Binding a Flavobacteriales four helix bundle protein

The site on this four helix bundle protein from Flavobacteriales posed a problem of mixed chemistry: aromatic and aliphatic side chains lay among lysines and polar groups, spread over helices and loops. A 71-residue minibinder had to cover the greasy parts while accommodating the charges around them. No experimental measurements were used; all structures and binding effects were computational predictions.

Target sequence: MAENFENFKVYQLTLILTKNIFELLSNEALQKEFELSNQLKRAILSISNNIAEGSEYNSNIQFVRFLKYAKGSCAEVRNMLNICEKIYQIDVEQLQKDCKEISVQLSKFIDYLKITSHKKTSNSRN

Starting binder: DDDDEFVFQFSSIAEAQEQARQVVQYYRENGLSVSALSDDDDDDDDIYAGMSADELLEVLLKFAKLFFVDQ

The predicted pose of the binder on its target:
Amino acid sequence: MAENFENFKVYQLTLILTKNIFELLSNEALQKEFELSNQLKRAILSISNNIAEGSEYNSNIQFVRFLKYAKGSCAEVRNMLNICEKIYQIDVEQLQKDCKEISVQLSKFIDYLKITSHKKTSNSRN
Amino acid sequence: DDDDEFVFQFSSIAEAQEQARQVVQYYRENGLSVSALSDDDDDDDDIYAGMSADELLEVLLKFAKLFFVDQ
């Protein structure tokens, strides 16, 4: 029985961040920065895509793998938000906080899965 | 029994917390620790290696609260 990834808090937070990043891309300072915008869109969409894909394999090992991919995409988004802040002087403080929160929640999800994904041992006869 | 995993298939905080209790109890009964679970070669596991079973359970119960929207 597969989990319903739409119910994961981290997934819903990611969709909210995605909406706000698409709104950020309407900022006039970014209007002609097509490569930055394209890379940011790909990175933010990759977060939710990996959460969704990982949840469907019914395998904690695969779920962790895809959550780590999602966490990597969070770092990519955080880097591009830093570029928006430092180079284009756009106020992205709330987006940066939201991205860090998603990364923290992904880490806790990964850790839960690793801790509860029992390695095979000689004690598993019961 | 070789791949007898506690697969994450829950839709609620309570279910995730109940699995955490079952896993930690299994570890207590079998003398297992998180350091025995870190052969995936991942540095992130080090922060749990020194935890007692009770400390580990508390961490898992807290993490489970984050997984689902409170409805």
């Amino acid at each position: 029985m597969a989990e319903n990834f739409e119910n994961f808090k981290v997934y819903q937070l990611t969709l909210i961040l995605t909406k706000n990043i698409f709104e950020l891309l309407s900022n006039e300072a970014l209007q002609k920065e097509f490569e930055l915008s394209n890379q940011l869109k790909r990175a933010i969409l990759s977060i939710s895509n990996n959460i969704a894909e990982g949840s469907e394999y019914n395998s904690n090992i695969q779920f962790v793998r895809f959550l780590k991919y999602a966490k990597g995409s969070c770092a990519e988004v955080r880097n591009m938000l830093n570029i928006c802040e430092k180079i284009y002087q756009i106020d992205v403080e709330q987006l940066q906080k939201d991205c860090k929160e998603i990364s923290v929640q992904l880490s806790k999800f990964i850790d839960y899965l690793k801790i509860t994904s029992h390695k095979k041992t000689s004690n598993s006869r019961n | 029994d070789d791949d007898d995993e506690f697969v994450f298939q829950f839709s609620s905080i309570a279910e995730a917390q109940e699995q955490a209790r079952q896993v930690v109890q299994y570890y207590r009964e079998n003398g297992l620790s998180v350091s025995a679970l870190s052969d995936d070669d991942d540095d992130d596991d080090d922060i749990y290696a020194g935890m007692s079973a009770d400390e580990l359970l508390e961490v898992l119960l807290k993490f489970a609260k984050l997984f689902f929207v409170d409805q």

In the starting model, the binder's third helix lay along the target's Lys108 to Thr116, while its N-terminal loop ran past the target's Asn60. Every substitution below was made in the binder.

Grafting phenylalanine 10 to alanine onto the starting design improved its predicted grip on the target. This loop ring had only grazed the target's Tyr112, and alanine merely brushed the target's Phe8. Elsewhere, binder Ala20 settled against target Tyr112 and binder Val34 against target Ile115, so removing the bulk may have let other residues seat better. This mutant became the running best.

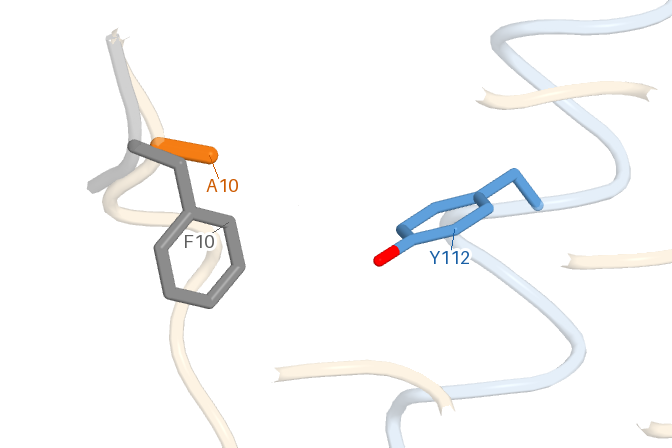
Phenylalanine 10 to alanine near the target's Tyr112, with the old side chain gray, the new one orange and target residues blue. In every panel, a dashed line is a polar contact in that particular model; the text goes by what most predictions agree on, which may be fewer bonds.

Against the running best, the mutant combining phenylalanine 6 to leucine, alanine 10 to glutamate and phenylalanine 67 to tyrosine lost heavily on predicted affinity. No reliable bound arrangement emerged. Binder Phe67 had nestled among the target's Lys108, Phe109 and Tyr112, where an added hydroxyl might be hard to accommodate, but any of the substitutions could have been responsible.

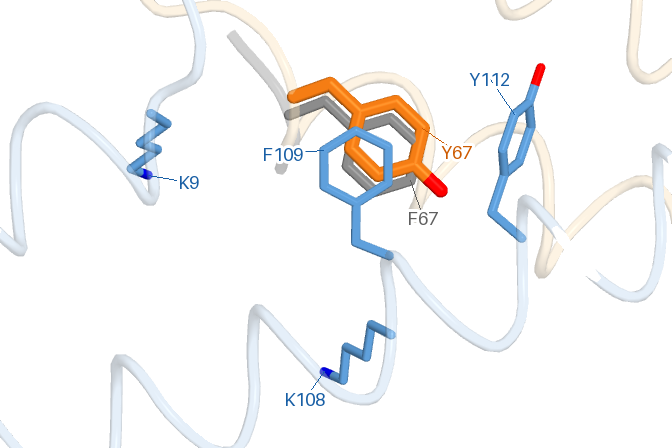
Phenylalanine 67 to tyrosine, with the target's Lys9, Lys108, Phe109 and Tyr112.

For glutamate 5 to tyrosine, aspartate 43 to asparagine and leucine 66 to glutamine together, the takeaway was that predicted binding held steady. Binder Tyr5 lay against the target's His118 and Lys120, and binder Gln66 hydrogen-bonded to the target's Gln105 and Lys108. Neutralizing position 43 removed both a salt bridge to target Lys114 and a repulsion from target Asp111. Gains and losses may have cancelled, and the running best stayed.

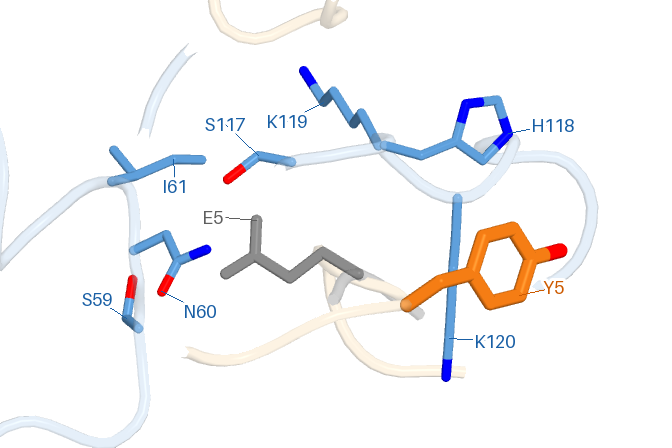
Glutamate 5 to tyrosine, with target residues including Asn60, His118 and Lys120.

Grafting phenylalanine 67 to leucine onto the running best loosened its modelled grip. Leucine kept the backbone hydrogen bond to the target's Lys9 and still touched the target's Phe109 and Tyr112, but no longer reached its Lys108. A broad, flat ring probably filled this space better than a shorter, branched chain.

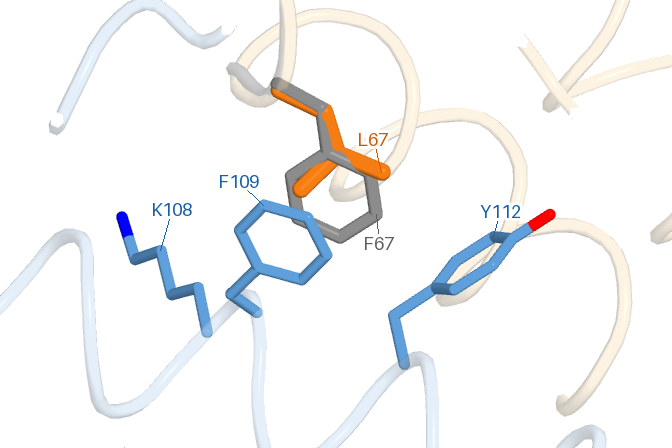
Phenylalanine 67 to leucine, with the target's Lys108, Phe109 and Tyr112.

Against the running best, the aspartate 4 to valine mutant tied on predicted affinity. A backbone hydrogen bond to the target's Lys120 gave way to packing against the same residue, apparently an even trade. The substitution was not kept at this point.

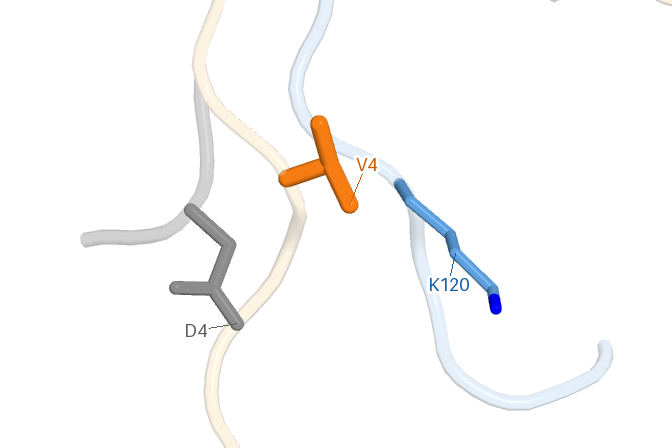
Aspartate 4 to valine beside the target's Lys120, with the old binder laid onto the new pose.

With glutamate 5 to aspartate, phenylalanine 8 to leucine and alanine 36 to phenylalanine, computed binding deteriorated sharply. The binder's Phe8 had touched the target's Phe8, Phe109, Tyr112 and Leu113 and made a backbone hydrogen bond to its Asn60; leucine retained only Phe109. Neither of the other new residues made steady contact. Poorer filling of this hydrophobic cluster was the likeliest cause, though it was not isolated.

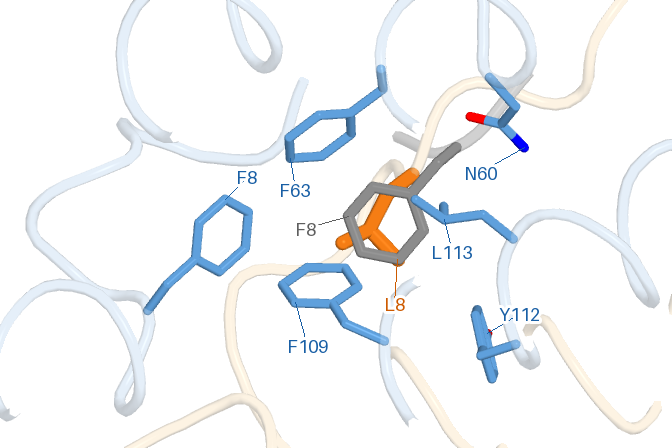
Phenylalanine 8 to leucine, with target residues including Phe8, Phe109, Tyr112 and Leu113.

Grafting glutamate 5 to isoleucine, phenylalanine 6 to threonine and serine 11 to tyrosine onto the running best left its predicted grip essentially unchanged. Binder Ile5 leaned on target Ile61, while binder Tyr11 found no partner. Threonine preserved position 6's backbone hydrogen bond to target Asn60, suggesting that the ring there was dispensable. None was carried forward.

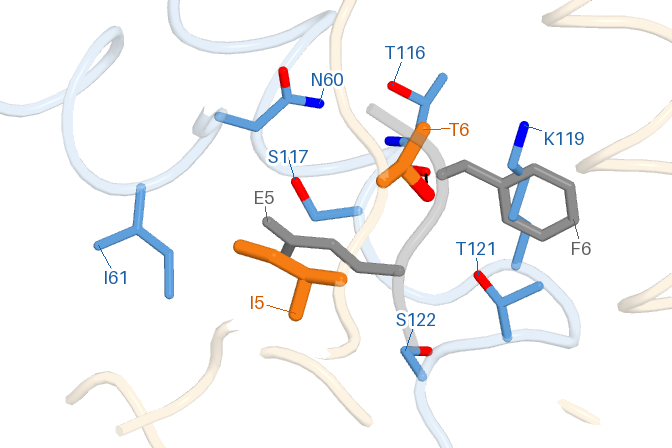
Glutamate 5 to isoleucine and phenylalanine 6 to threonine, with target residues including Asn60 and Ile61.

Against the running best, the leucine 60 to tryptophan mutant lost badly on predicted affinity, and no dependable complex could be modelled. From the binder's third helix, leucine had fitted against the target's Tyr112, Ile115 and Thr116. The much larger indole probably had no room there.

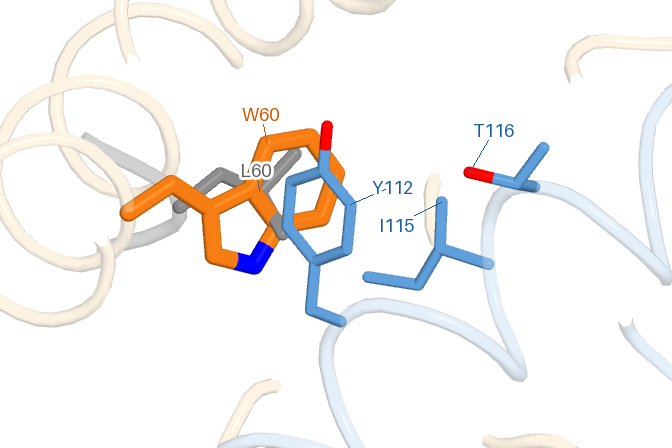
Leucine 60 to tryptophan, with the target's Tyr112, Ile115 and Thr116.

The takeaway for valine 7 to tyrosine, leucine 37 to threonine and phenylalanine 67 to leucine was that predicted binding deteriorated. Tyrosine rested on the target's Asn58 as valine had, threonine gave up leucine's contact with target Lys114, and position 67 again lost target Lys108. Leucine 67 alone had produced a similar decline, so it may have accounted for this one.

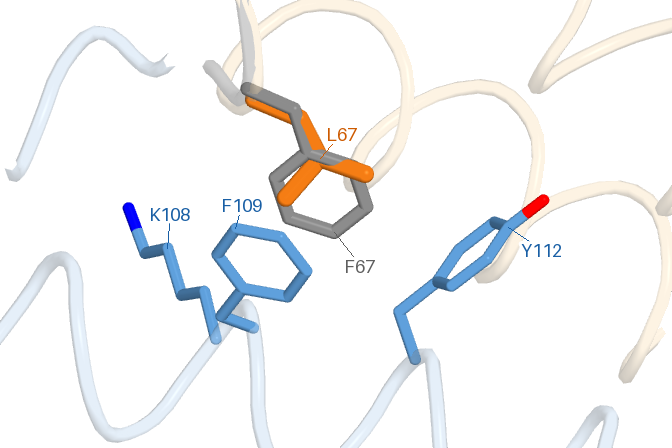
Phenylalanine 67 to leucine in the triple mutant, with the target's Lys108, Phe109 and Tyr112.

Grafting aspartate 40 to glutamine onto the running best made little difference to its expected grip, and aspartate stayed. The neutral amide lost a loop salt bridge to the target's Lys68 and formed nothing in its place. That ion pair was probably worth little, as is common where water competes for the charges.

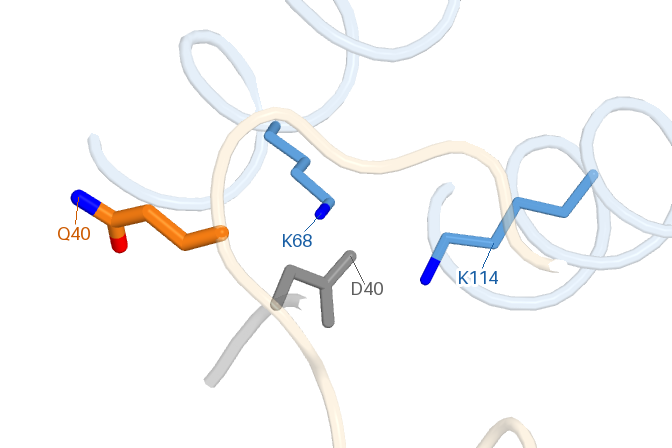
Aspartate 40 to glutamine, with the target's Lys68 and Lys114.

Against the running best, the mutant carrying glutamate 5 to aspartate, alanine 20 to lysine and phenylalanine 63 to glutamate fell far behind on predicted affinity. It yielded no trustworthy binding pose. Binder Ala20 had touched target Tyr112, and binder Phe63 had covered the target's Lys108, Asp111 and Tyr112. Putting charges on this helical face, one beside a target carboxylate, was plausibly costly, although the individual effects could not be separated.

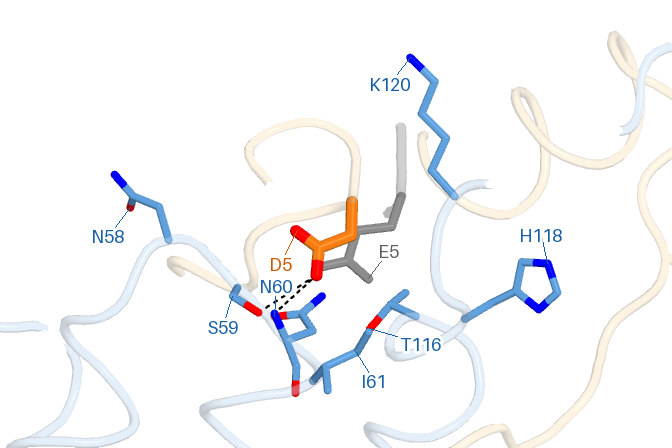
Glutamate 5 to aspartate, with target residues including Ser59, Asn60, Ile61 and His118.

With aspartate 4 to asparagine, phenylalanine 8 to leucine and serine 33 to glycine, modelled binding weakened. Binder Asn4 lost the backbone hydrogen bond to target Lys120, and binder Gly33 gave up a faint touch on target His118. Leucine kept the target's Phe8, Phe109 and Asn60 this time, but again missed its Tyr112 and Leu113. Both mutants containing leucine 8 thus pointed toward a need for the ring, without proving it.

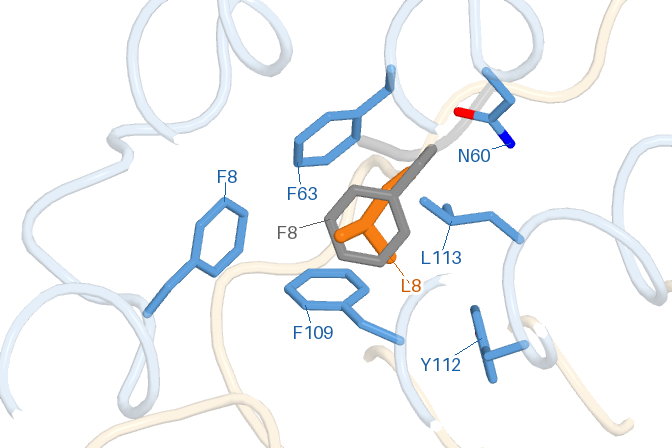
Phenylalanine 8 to leucine, with target residues including Asn60, Phe109, Tyr112 and Leu113.

Grafting aspartate 2 to serine, aspartate 4 to valine and valine 7 to glutamate onto the running best tightened its predicted grip. Binder Val4 now sat among the target's Ile61, Ser117, His118 and Lys119. Binder Glu7 moved from valine's place at target Asn58 to target Ser59 and hydrogen-bonded to the backbone of target Asn60. Previously unengaged, position 2 made a backbone hydrogen bond to target Lys120, while binder Asp3 and Glu5 paired backbone to backbone with target Lys120 and His118, respectively. Valine 4 alone had tied, so the gain seemed to need one or both companions. All three were carried into the new running best.

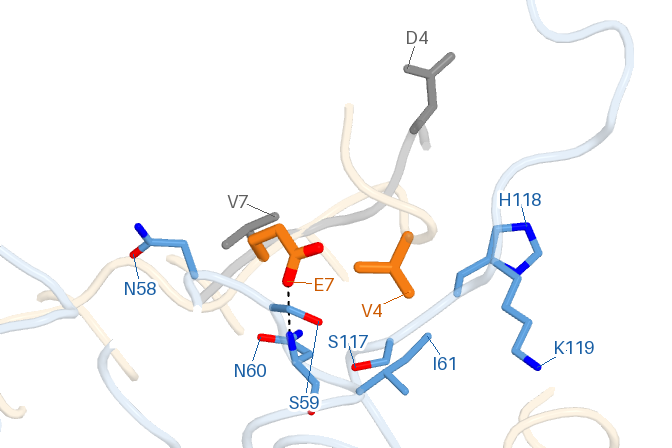
Aspartate 4 to valine and valine 7 to glutamate, with target residues including Ser59, Asn60, Ile61 and His118 and the old binder laid onto the new pose.

Against this running best, the phenylalanine 67 to methionine mutant lost on predicted affinity. Like leucine, methionine held the target's Lys9, Phe109 and Tyr112 but let go of its Lys108. A flexible hydrophobic chain seemed no substitute for the ring's broad surface.

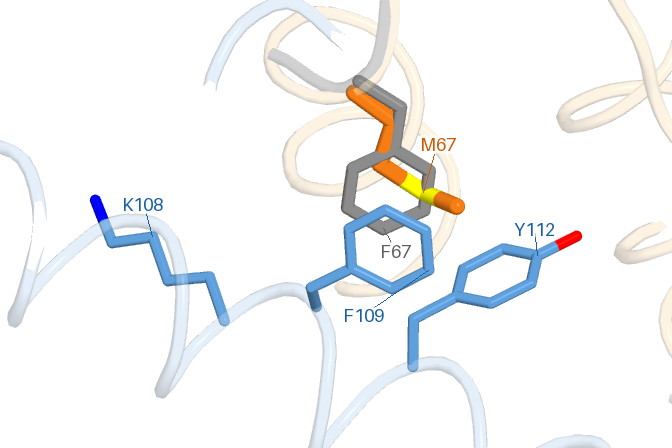
Phenylalanine 67 to methionine, with the target's Lys108, Phe109 and Tyr112.

The takeaway for glutamine 19 to leucine was that computed binding deteriorated. In the binder's first helix, leucine pressed against the target's Tyr112, which glutamine had only skimmed. Meanwhile, binder Val4 lost the target's Ile61, Ser117 and His118. The local contact did not explain the decline, though the distant loosening may have contributed.

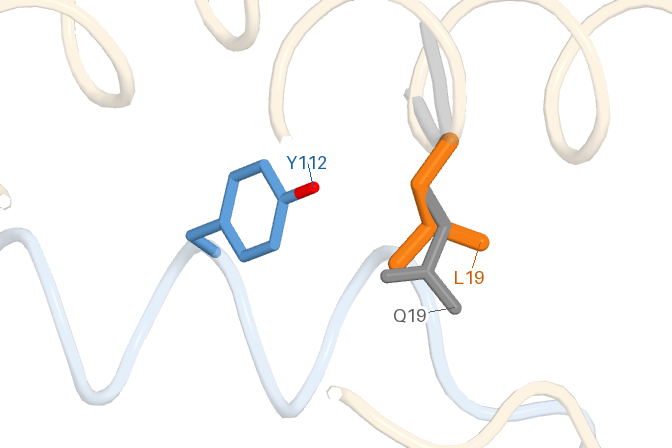
Glutamine 19 to leucine beside the target's Tyr112.

Grafting serine 2 to aspartate, valine 4 to aspartate and phenylalanine 67 to leucine onto the running best greatly loosened its predicted grip. Binder Asp4 abandoned valine's contacts for target Lys120, the backbone hydrogen bonds from binder positions 2, 3 and 5 disappeared, and leucine again missed target Lys108. The drop exceeded that from leucine 67 alone on the earlier design, suggesting that the N-terminal reversions added to the cost.

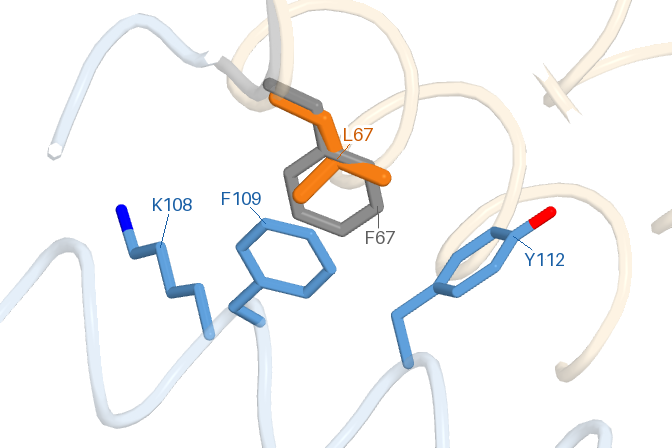
Phenylalanine 67 to leucine in the mutant with restored aspartates, with the target's Lys108, Phe109 and Tyr112.

The best design overall carried aspartate 2 to serine, aspartate 4 to valine, valine 7 to glutamate and phenylalanine 10 to alanine. It was predicted to bind far better than the start, through a confidently modelled interface.

Final binder: DSDVEFEFQASSIAEAQEQARQVVQYYRENGLSVSALSDDDDDDDDIYAGMSADELLEVLLKFAKLFFVDQ

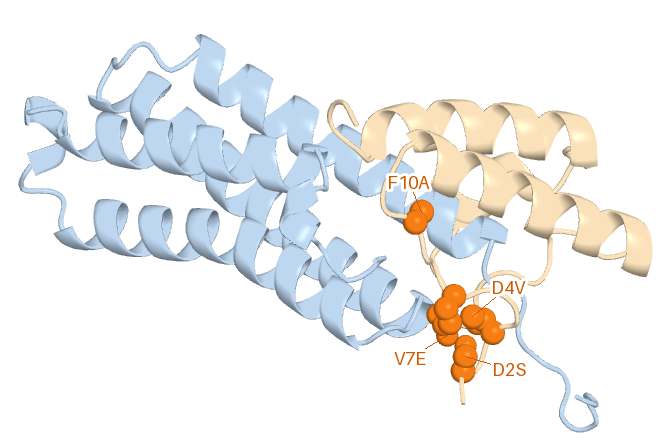
The final complex, with the target pale blue, the binder pale orange and side chains that differ from the start as orange spheres.

The predictions favored a closely fitted hydrophobic core around the target's Phe109, Tyr112 and Ile115. On the binder, that meant phenylalanine at 67, leucine at 60, probably phenylalanine at 8, and a small residue at 10. They also favored an N-terminal loop pairing with the backbone of the target's His118 and Lys120, obtained with Ser2, Val4 and Glu7 together. Binder positions 5 and 6 accepted some quite different side chains, and the salt bridge from 40 appeared expendable. The choices to avoid were tryptophan at 60, leucine or methionine at 67, leucine at 19 and, less certainly, leucine at 8, aspartate at 5 or charges at 20 and 63.